Interviewer: The target is an anti-sigma regulatory factor (Ser/Thr protein kinase) from Actinomycetes: MATVRDPVVVPGDVPSLELVTRYVLSVVDGLLTPPAVYRMRLAADEVATNIVTHGYAENDRTGVLEVDGGADGDRVWIRFRDSAPPFDPRDRCHAPDLAVPLARRPVGGLGLHLVFTMLDDFEYEREGDRNRNTLIMRRDPAR

The starting minibinder is: VEEEFEELLRFFRRLIRRLRRSIREAEEEGDERLARYLKRFLRRVQRIERENREIQAEWRRRQQ

Folding the sequences together gives this model.
Amino acid sequence: MATVRDPVVVPGDVPSLELVTRYVLSVVDGLLTPPAVYRMRLAADEVATNIVTHGYAENDRTGVLEVDGGADGDRVWIRFRDSAPPFDPRDRCHAPDLAVPLARRPVGGLGLHLVFTMLDDFEYEREGDRNRNTLIMRRDPAR
Amino acid sequence: VEEEFEELLRFFRRLIRRLRRSIREAEEEGDERLARYLKRFLRRVQRIERENREIQAEWRRRQQ
Repeated sequence: MATVRDPVVVPGDVPSLELVTRYVLSVVDGLLTPPAVYRMRLAADEVATNIVTHGYAENDRTGVLEVDGGADGDRVWIRFRDSAPPFDPRDRCHAPDLAVPLARRPVGGLGLHLVFTMLDDFEYEREGDRNRNTLIMRRDPAR
Repeated sequence: VEEEFEELLRFFRRLIRRLRRSIREAEEEGDERLARYLKRFLRRVQRIERENREIQAEWRRRQQ
């Protein structure tokens, strides 16, 4: 049976993002190496920030952000659920080669590119009226 | 663990160099919106790199 921490539900707003960071650290500290903990923290902060800012605030919506996480074998994961409009971060990663010629591009997407570089895997699914984003880091299986 | 720290630091240092180059190019082309965005992102990446160096240093002090 996988180790799963009790979920936390916070308001989907900027002031509450610190609570998300604390929860993520409480789940992954001791389960991942220090560099991997830092990678997961960075990725989770960016994903949560995007949900709050682009999912809720920019769409004039209010809602909550549900977070849970745990470990299963060599996988350590953090999962977000939100009720914003459908938004798969993999579709919105606008981190093209920065040397590409001068076609006018929307500014943005580098944060999500960093997310996908930091994680070992990422899963998105739309569950009815909620988005589910799962962030995955792998650890040494012999541990 | 030491190798993981070094790989992560190399990644961020390489990214910082690419960002500096891209900022210069954006400024030369007069694309002020892109230049401002890249500068904000650069400052964030520099902070991340510094924090990771500090975590590595703390980890090293805990080792024999």

Designer: Every structure and binding effect we discuss is computed, not measured.

Interviewer: What's your verdict on the binder substitution Tyr37→Phe: help, hindrance or neither?

Designer: A predicted hindrance. Tyr37, in the binder's second helix, rests against the target's Val107, Gly108 and Leu110 and hydrogen-bonds to the Leu110 backbone. Phenylalanine keeps the ring but lacks the hydroxyl, and the mutant has no reliable docking position, suggesting that bond matters.

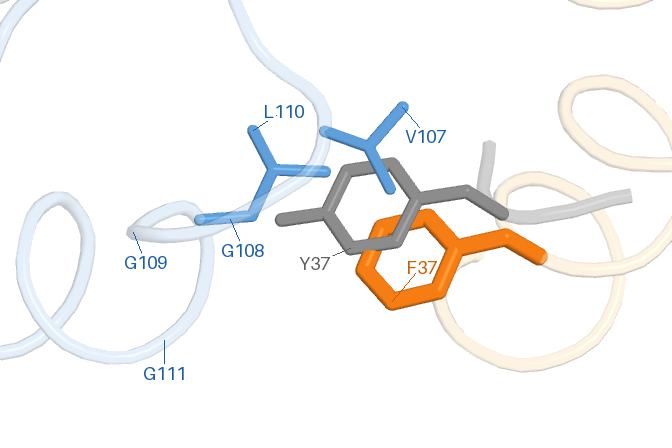
Tyr37→Phe beside target residues Val107 to Gly111, with the old side chain gray, the new one orange and the target blue. Throughout, dashed lines are the polar contacts of just the one model drawn; the text goes by what most predictions agree on, which may be fewer bonds.

Interviewer: Any binding benefit from Glu4→Asp?

Designer: None; it's a predicted liability. Glu4, in the first helix, hydrogen-bonds to the target's Thr33 and touches Pro35. Aspartate is one carbon shorter and may not reach, though the complex is too uncertain to tell.

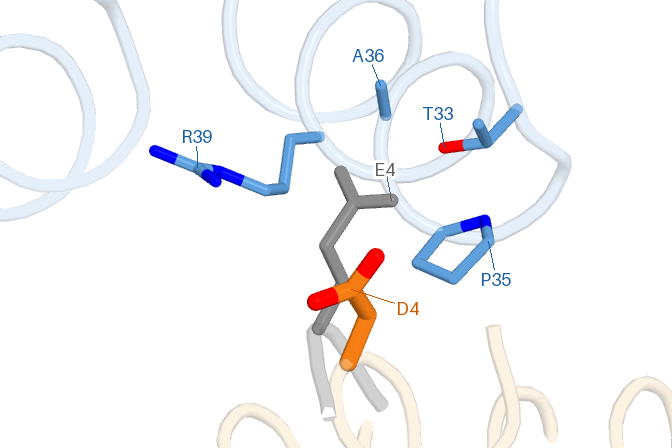
Glu4→Asp near the target's Thr33, Pro35 and Arg39.

Interviewer: Does Phe41→Leu make the binder bind better?

Designer: No, predicted binding worsens. Phe41, in the second helix, lies against the target's Leu110 and Gly111. Glycine leaves room for a flat ring to approach the backbone, which branched leucine may cover poorly. No dependable placement emerges.

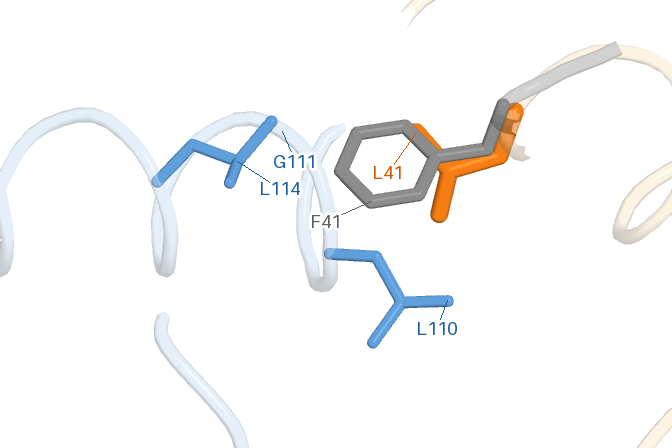
Phe41→Leu with the target's Leu110, Gly111 and Leu114.

Interviewer: Say we engineer in Glu27→Asp. Gain, loss or no real change?

Designer: No real change is predicted. Neither residue makes lasting target contact from this spot in the first helix, and the charge is preserved. We keep the starting design as our template, the best so far.

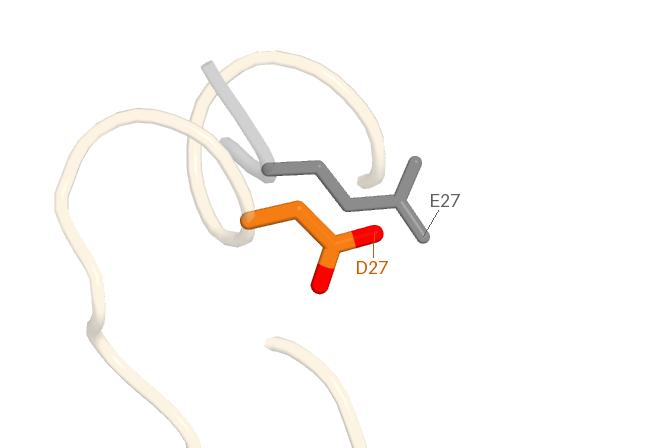
Glu27→Asp, with no target residue close enough to draw.

Interviewer: Should I expect Phe41→Met to leave binding intact, or change it?

Designer: Expect a change for the worse. Methionine is hydrophobic and flexible, yet this mutant also can't be placed with confidence. Together with leucine, it suggests that the target's Leu110 and Gly111 favor the ring's size and shape.

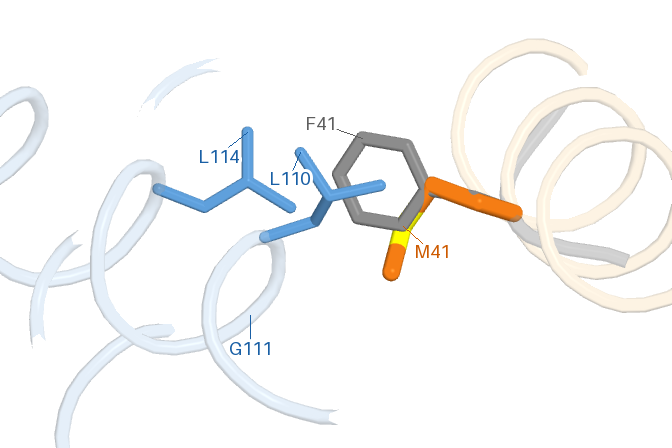
Phe41→Met with the target's Leu110, Gly111 and Leu114.

Interviewer: How would you judge Asn52→Glu?

Designer: A major hindrance, as modelled. Asn52, in the second helix, only grazes the target's Tyr38. A longer, charged side chain may be hard to accommodate beside that ring, but without a trustworthy complex, that's conjecture.

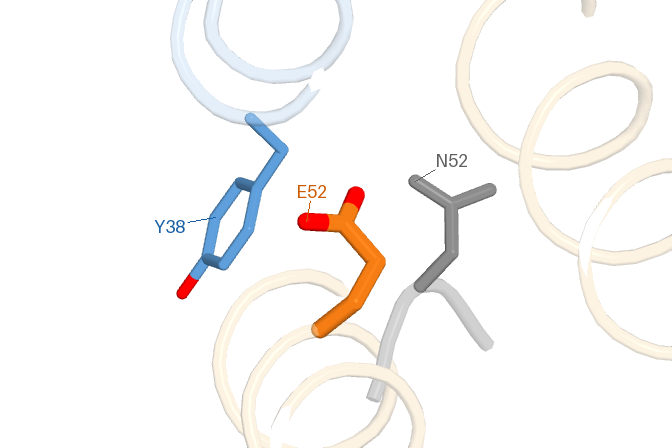
Asn52→Glu beside the target's Tyr38.

Interviewer: Anything to gain from Phe5→Trp?

Designer: No predicted benefit, no harm. Phe5, in the first helix, touches the target's Pro35, and tryptophan reaches Pro34 too. The backbone of binder Ile48 also gains a hydrogen bond to target Tyr38. Either ring seems to suit the prolines, and the template keeps phenylalanine.

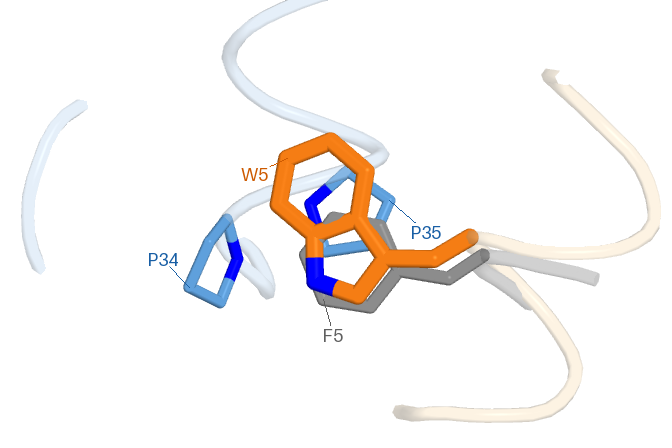
Phe5→Trp against the target's Pro34 and Pro35.

Interviewer: Does Glu4→Lys improve binding?

Designer: No, computed binding stays about the same, although the binder shifts. Lysine leaves the target's Thr33 and Pro35 and hydrogen-bonds to the backbone of its Thr117 and Leu119. Binder Val1 and Phe5 lose their contacts, while Leu8, Phe11 and Ile55 gain some. Perhaps lysine's length lets it find compensation that aspartate can't. Glu4 stays.

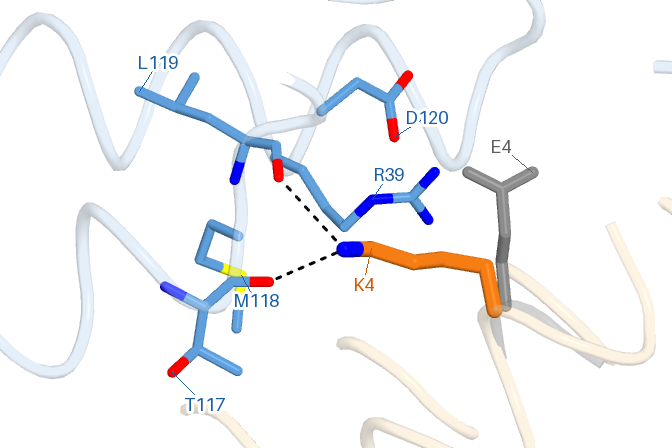
Glu4→Lys near the target's Thr117 and Leu119, with the old binder laid onto the new pose.

Interviewer: Suppose we introduce Asp31→Tyr. Gain, loss or neither?

Designer: A predicted gain. Asp31, in the loop between the binder's helices, has no persistent target contact, whereas tyrosine settles against the target's Leu102 and Ala103. Binder Arg21 now meets target Leu98, and binder Glu25 touches Leu102 and forms a salt bridge with Arg105. The ring seems to anchor an additional patch. This mutant becomes the template.

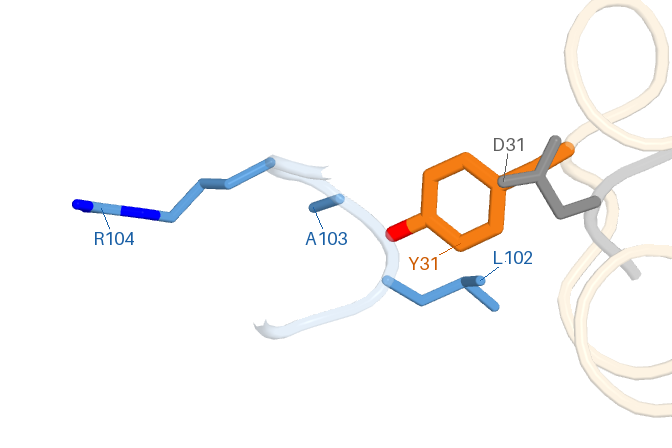
Asp31→Tyr beside the target's Leu102 and Ala103.

Interviewer: Would Arg44→His leave binding as it is?

Designer: It changes it for the better, by prediction. Arg44, in the second helix, forms a salt bridge with the target's Glu46. Histidine hydrogen-bonds to that glutamate and sits against it. A compact ring may fit better, though these contacts alone don't explain the gain. His44 joins Tyr31 in the template.

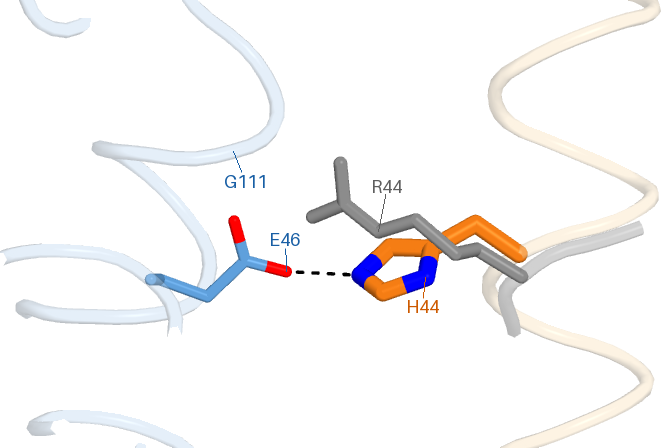
Arg44→His with the target's Glu46 and Gly111.

Interviewer: Is Leu34→Trp a help or a hindrance?

Designer: A hindrance in the modelling. Leu34, early in the second helix, touches the target's Val107. Tryptophan adds Val100 and Pro101, and binder Leu19 and Ser22 reach target Leu98. But binder Glu25 and Glu29 lose target Leu102, and the salt bridge to Arg105 breaks. The bulk apparently disturbs a more valuable arrangement.

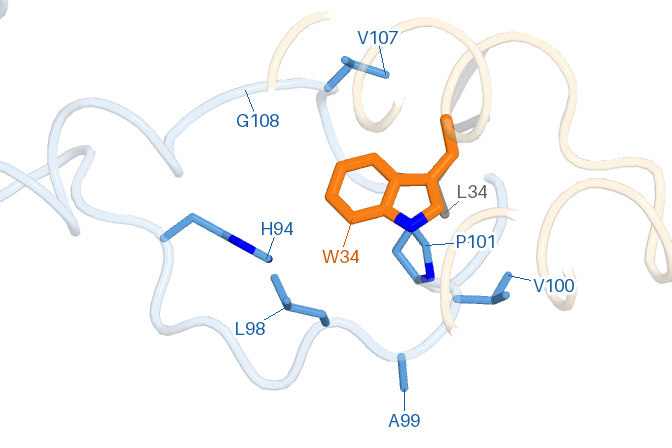
Leu34→Trp among the target's Leu98, Val100, Pro101 and Val107.

Interviewer: Any benefit from Tyr31→Ile?

Designer: None; predicted binding suffers. Isoleucine keeps the target's Leu102 but loses Ala103, probably because it is too short to span both.

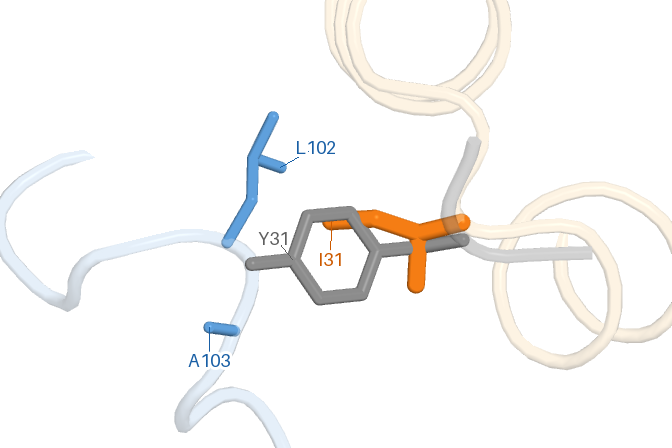
Tyr31→Ile beside the target's Leu102 and Ala103.

Interviewer: Does Tyr31→Trp make it bind better?

Designer: No, it's predicted to bind far worse. Tryptophan still covers the target's Leu102 and Ala103, and binder Leu34 gains contact with Leu102. Yet binder Glu25 and Glu29 lose that leucine, and the bridge to target Arg105 disappears. The larger ring may displace its neighbors, so covering the patch isn't enough.

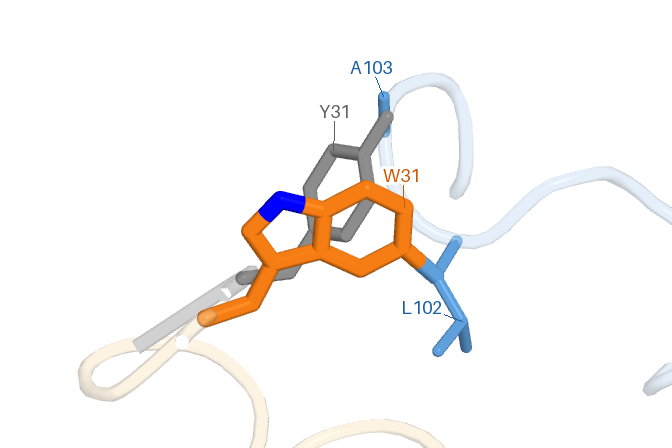
Tyr31→Trp beside the target's Leu102 and Ala103.

Interviewer: Say we put in Val1→Met. Gain, loss or no change?

Designer: A computed loss. In the current template, the terminal valine touches the target's Thr33, Pro34 and Pro35. Methionine keeps only the prolines. Binder Glu4 also loses its hydrogen bond to Thr33, and binder Ile48 its packing against target Tyr38. Compact valine may seat this end better.

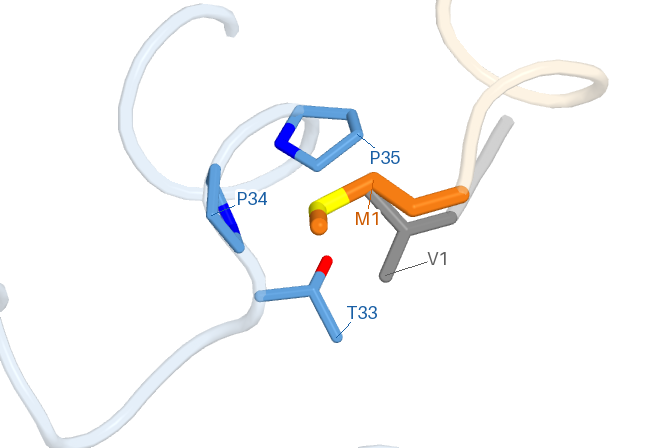
Val1→Met with the target's Thr33, Pro34 and Pro35.

Interviewer: Should I expect binding to stay intact with Leu38→Pro?

Designer: No, expect it to be much worse. Binder Leu38 just brushes the target's Leu110, but it sits within the second helix, where proline can't donate a backbone hydrogen bond and probably causes distortion. Proline contacts target Leu102 instead, as do binder Ala26 and Leu34, while binder Glu25 and Glu29 lose it and the Arg105 bridge goes.

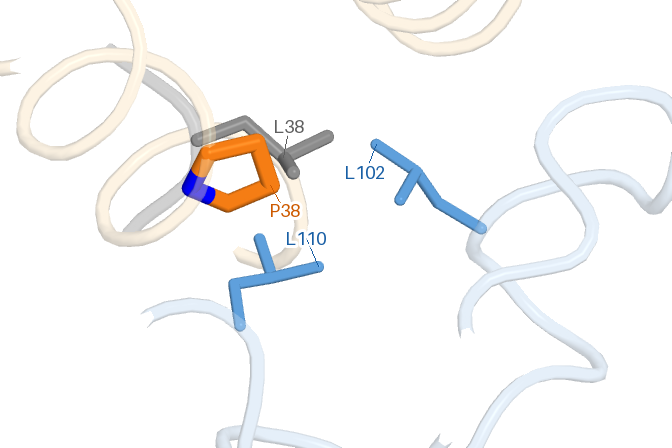
Leu38→Pro with the target's Leu102 and Leu110.

Interviewer: Your verdict on Tyr31→Asp?

Designer: A predicted hindrance. Restoring the original aspartate gives up the target's Leu102 and Ala103, along with binder Glu25's contacts to Leu102 and Arg105. So tyrosine's advantage holds with His44 present.

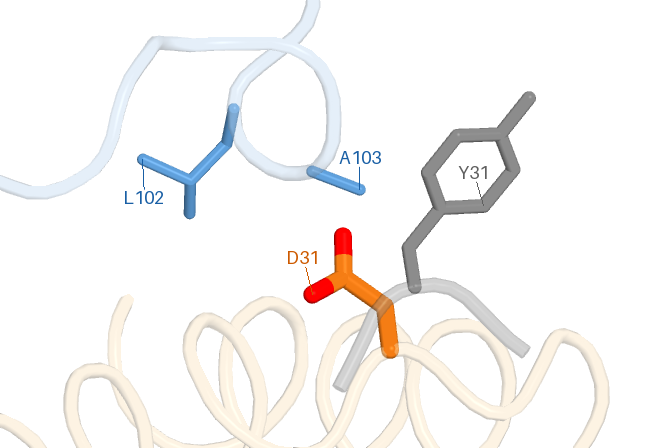
Tyr31→Asp near the target's Leu102 and Ala103.

Interviewer: Any binding benefit from Asn52→Ala?

Designer: Yes, a large predicted benefit. Where asparagine hardly reaches the target's Tyr38, alanine nestles against it. Given glutamate's result, a small nonpolar group seems to suit this spot, and alanine also favors helices. This becomes the template.

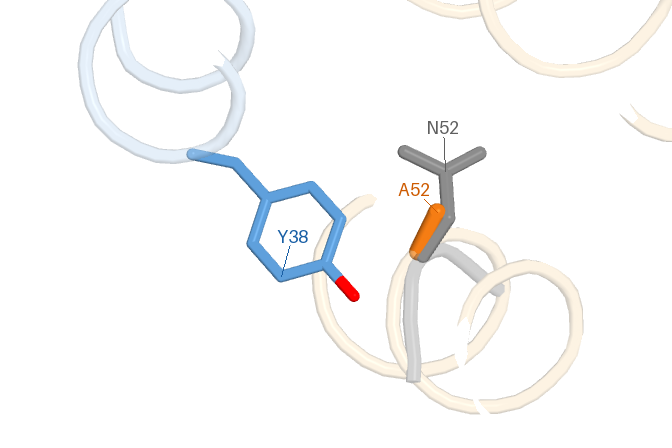
Asn52→Ala beside the target's Tyr38.

Interviewer: Which design comes out best overall?

Designer: Asp31→Tyr/Arg44→His/Asn52→Ala, predicted to bind far better than the start, with a confidently modelled interface. Its sequence is: VEEEFEELLRFFRRLIRRLRRSIREAEEEGYERLARYLKRFLRHVQRIEREAREIQAEWRRRQQ

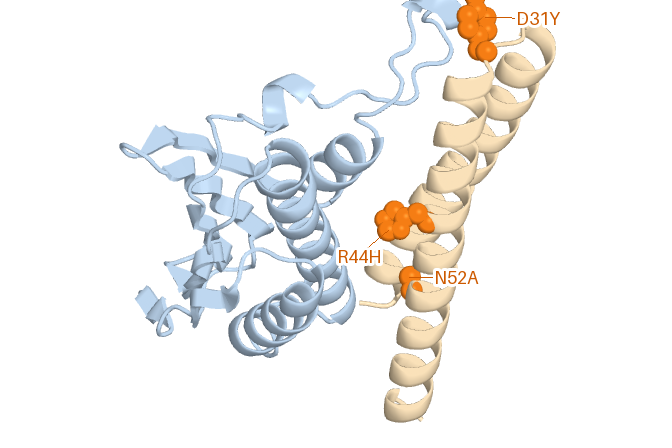
The final complex, with the target pale blue, the binder pale orange and the side chains that differ from the start as orange spheres.

Interviewer: So what does this target want from a binder?

Designer: The predictions favor tyrosine at binder position 37, bonding to the backbone of the target's Gly109 and Leu110, and phenylalanine at 41, over Leu110 and Gly111. Around the target's Tyr38, they favor a small Ala52 alongside binder Ile48, Glu51 and Ile55. At the target's Leu102 and Ala103, Tyr31 does best, with binder Glu25 pairing with Arg105. Histidine is preferred to arginine at 44, though its contact with target Glu46 isn't evident in the final model.

At the target's Thr33 to Pro35, they favor a compact Val1 and a long Glu4, and tolerate either ring tried at 5. Binder Leu8, Phe11 and Phe12 cover the hydrophobic surface around target Met118, but their individual importance is untested.

They argue against removing Tyr37's hydroxyl or Phe41's ring, shortening Glu4, and placing glutamate at 52, proline at 38, or tryptophan at 31 or 34. Added contacts aren't favored here when they come at the cost of the binder's hold on the target's Leu102 and Arg105.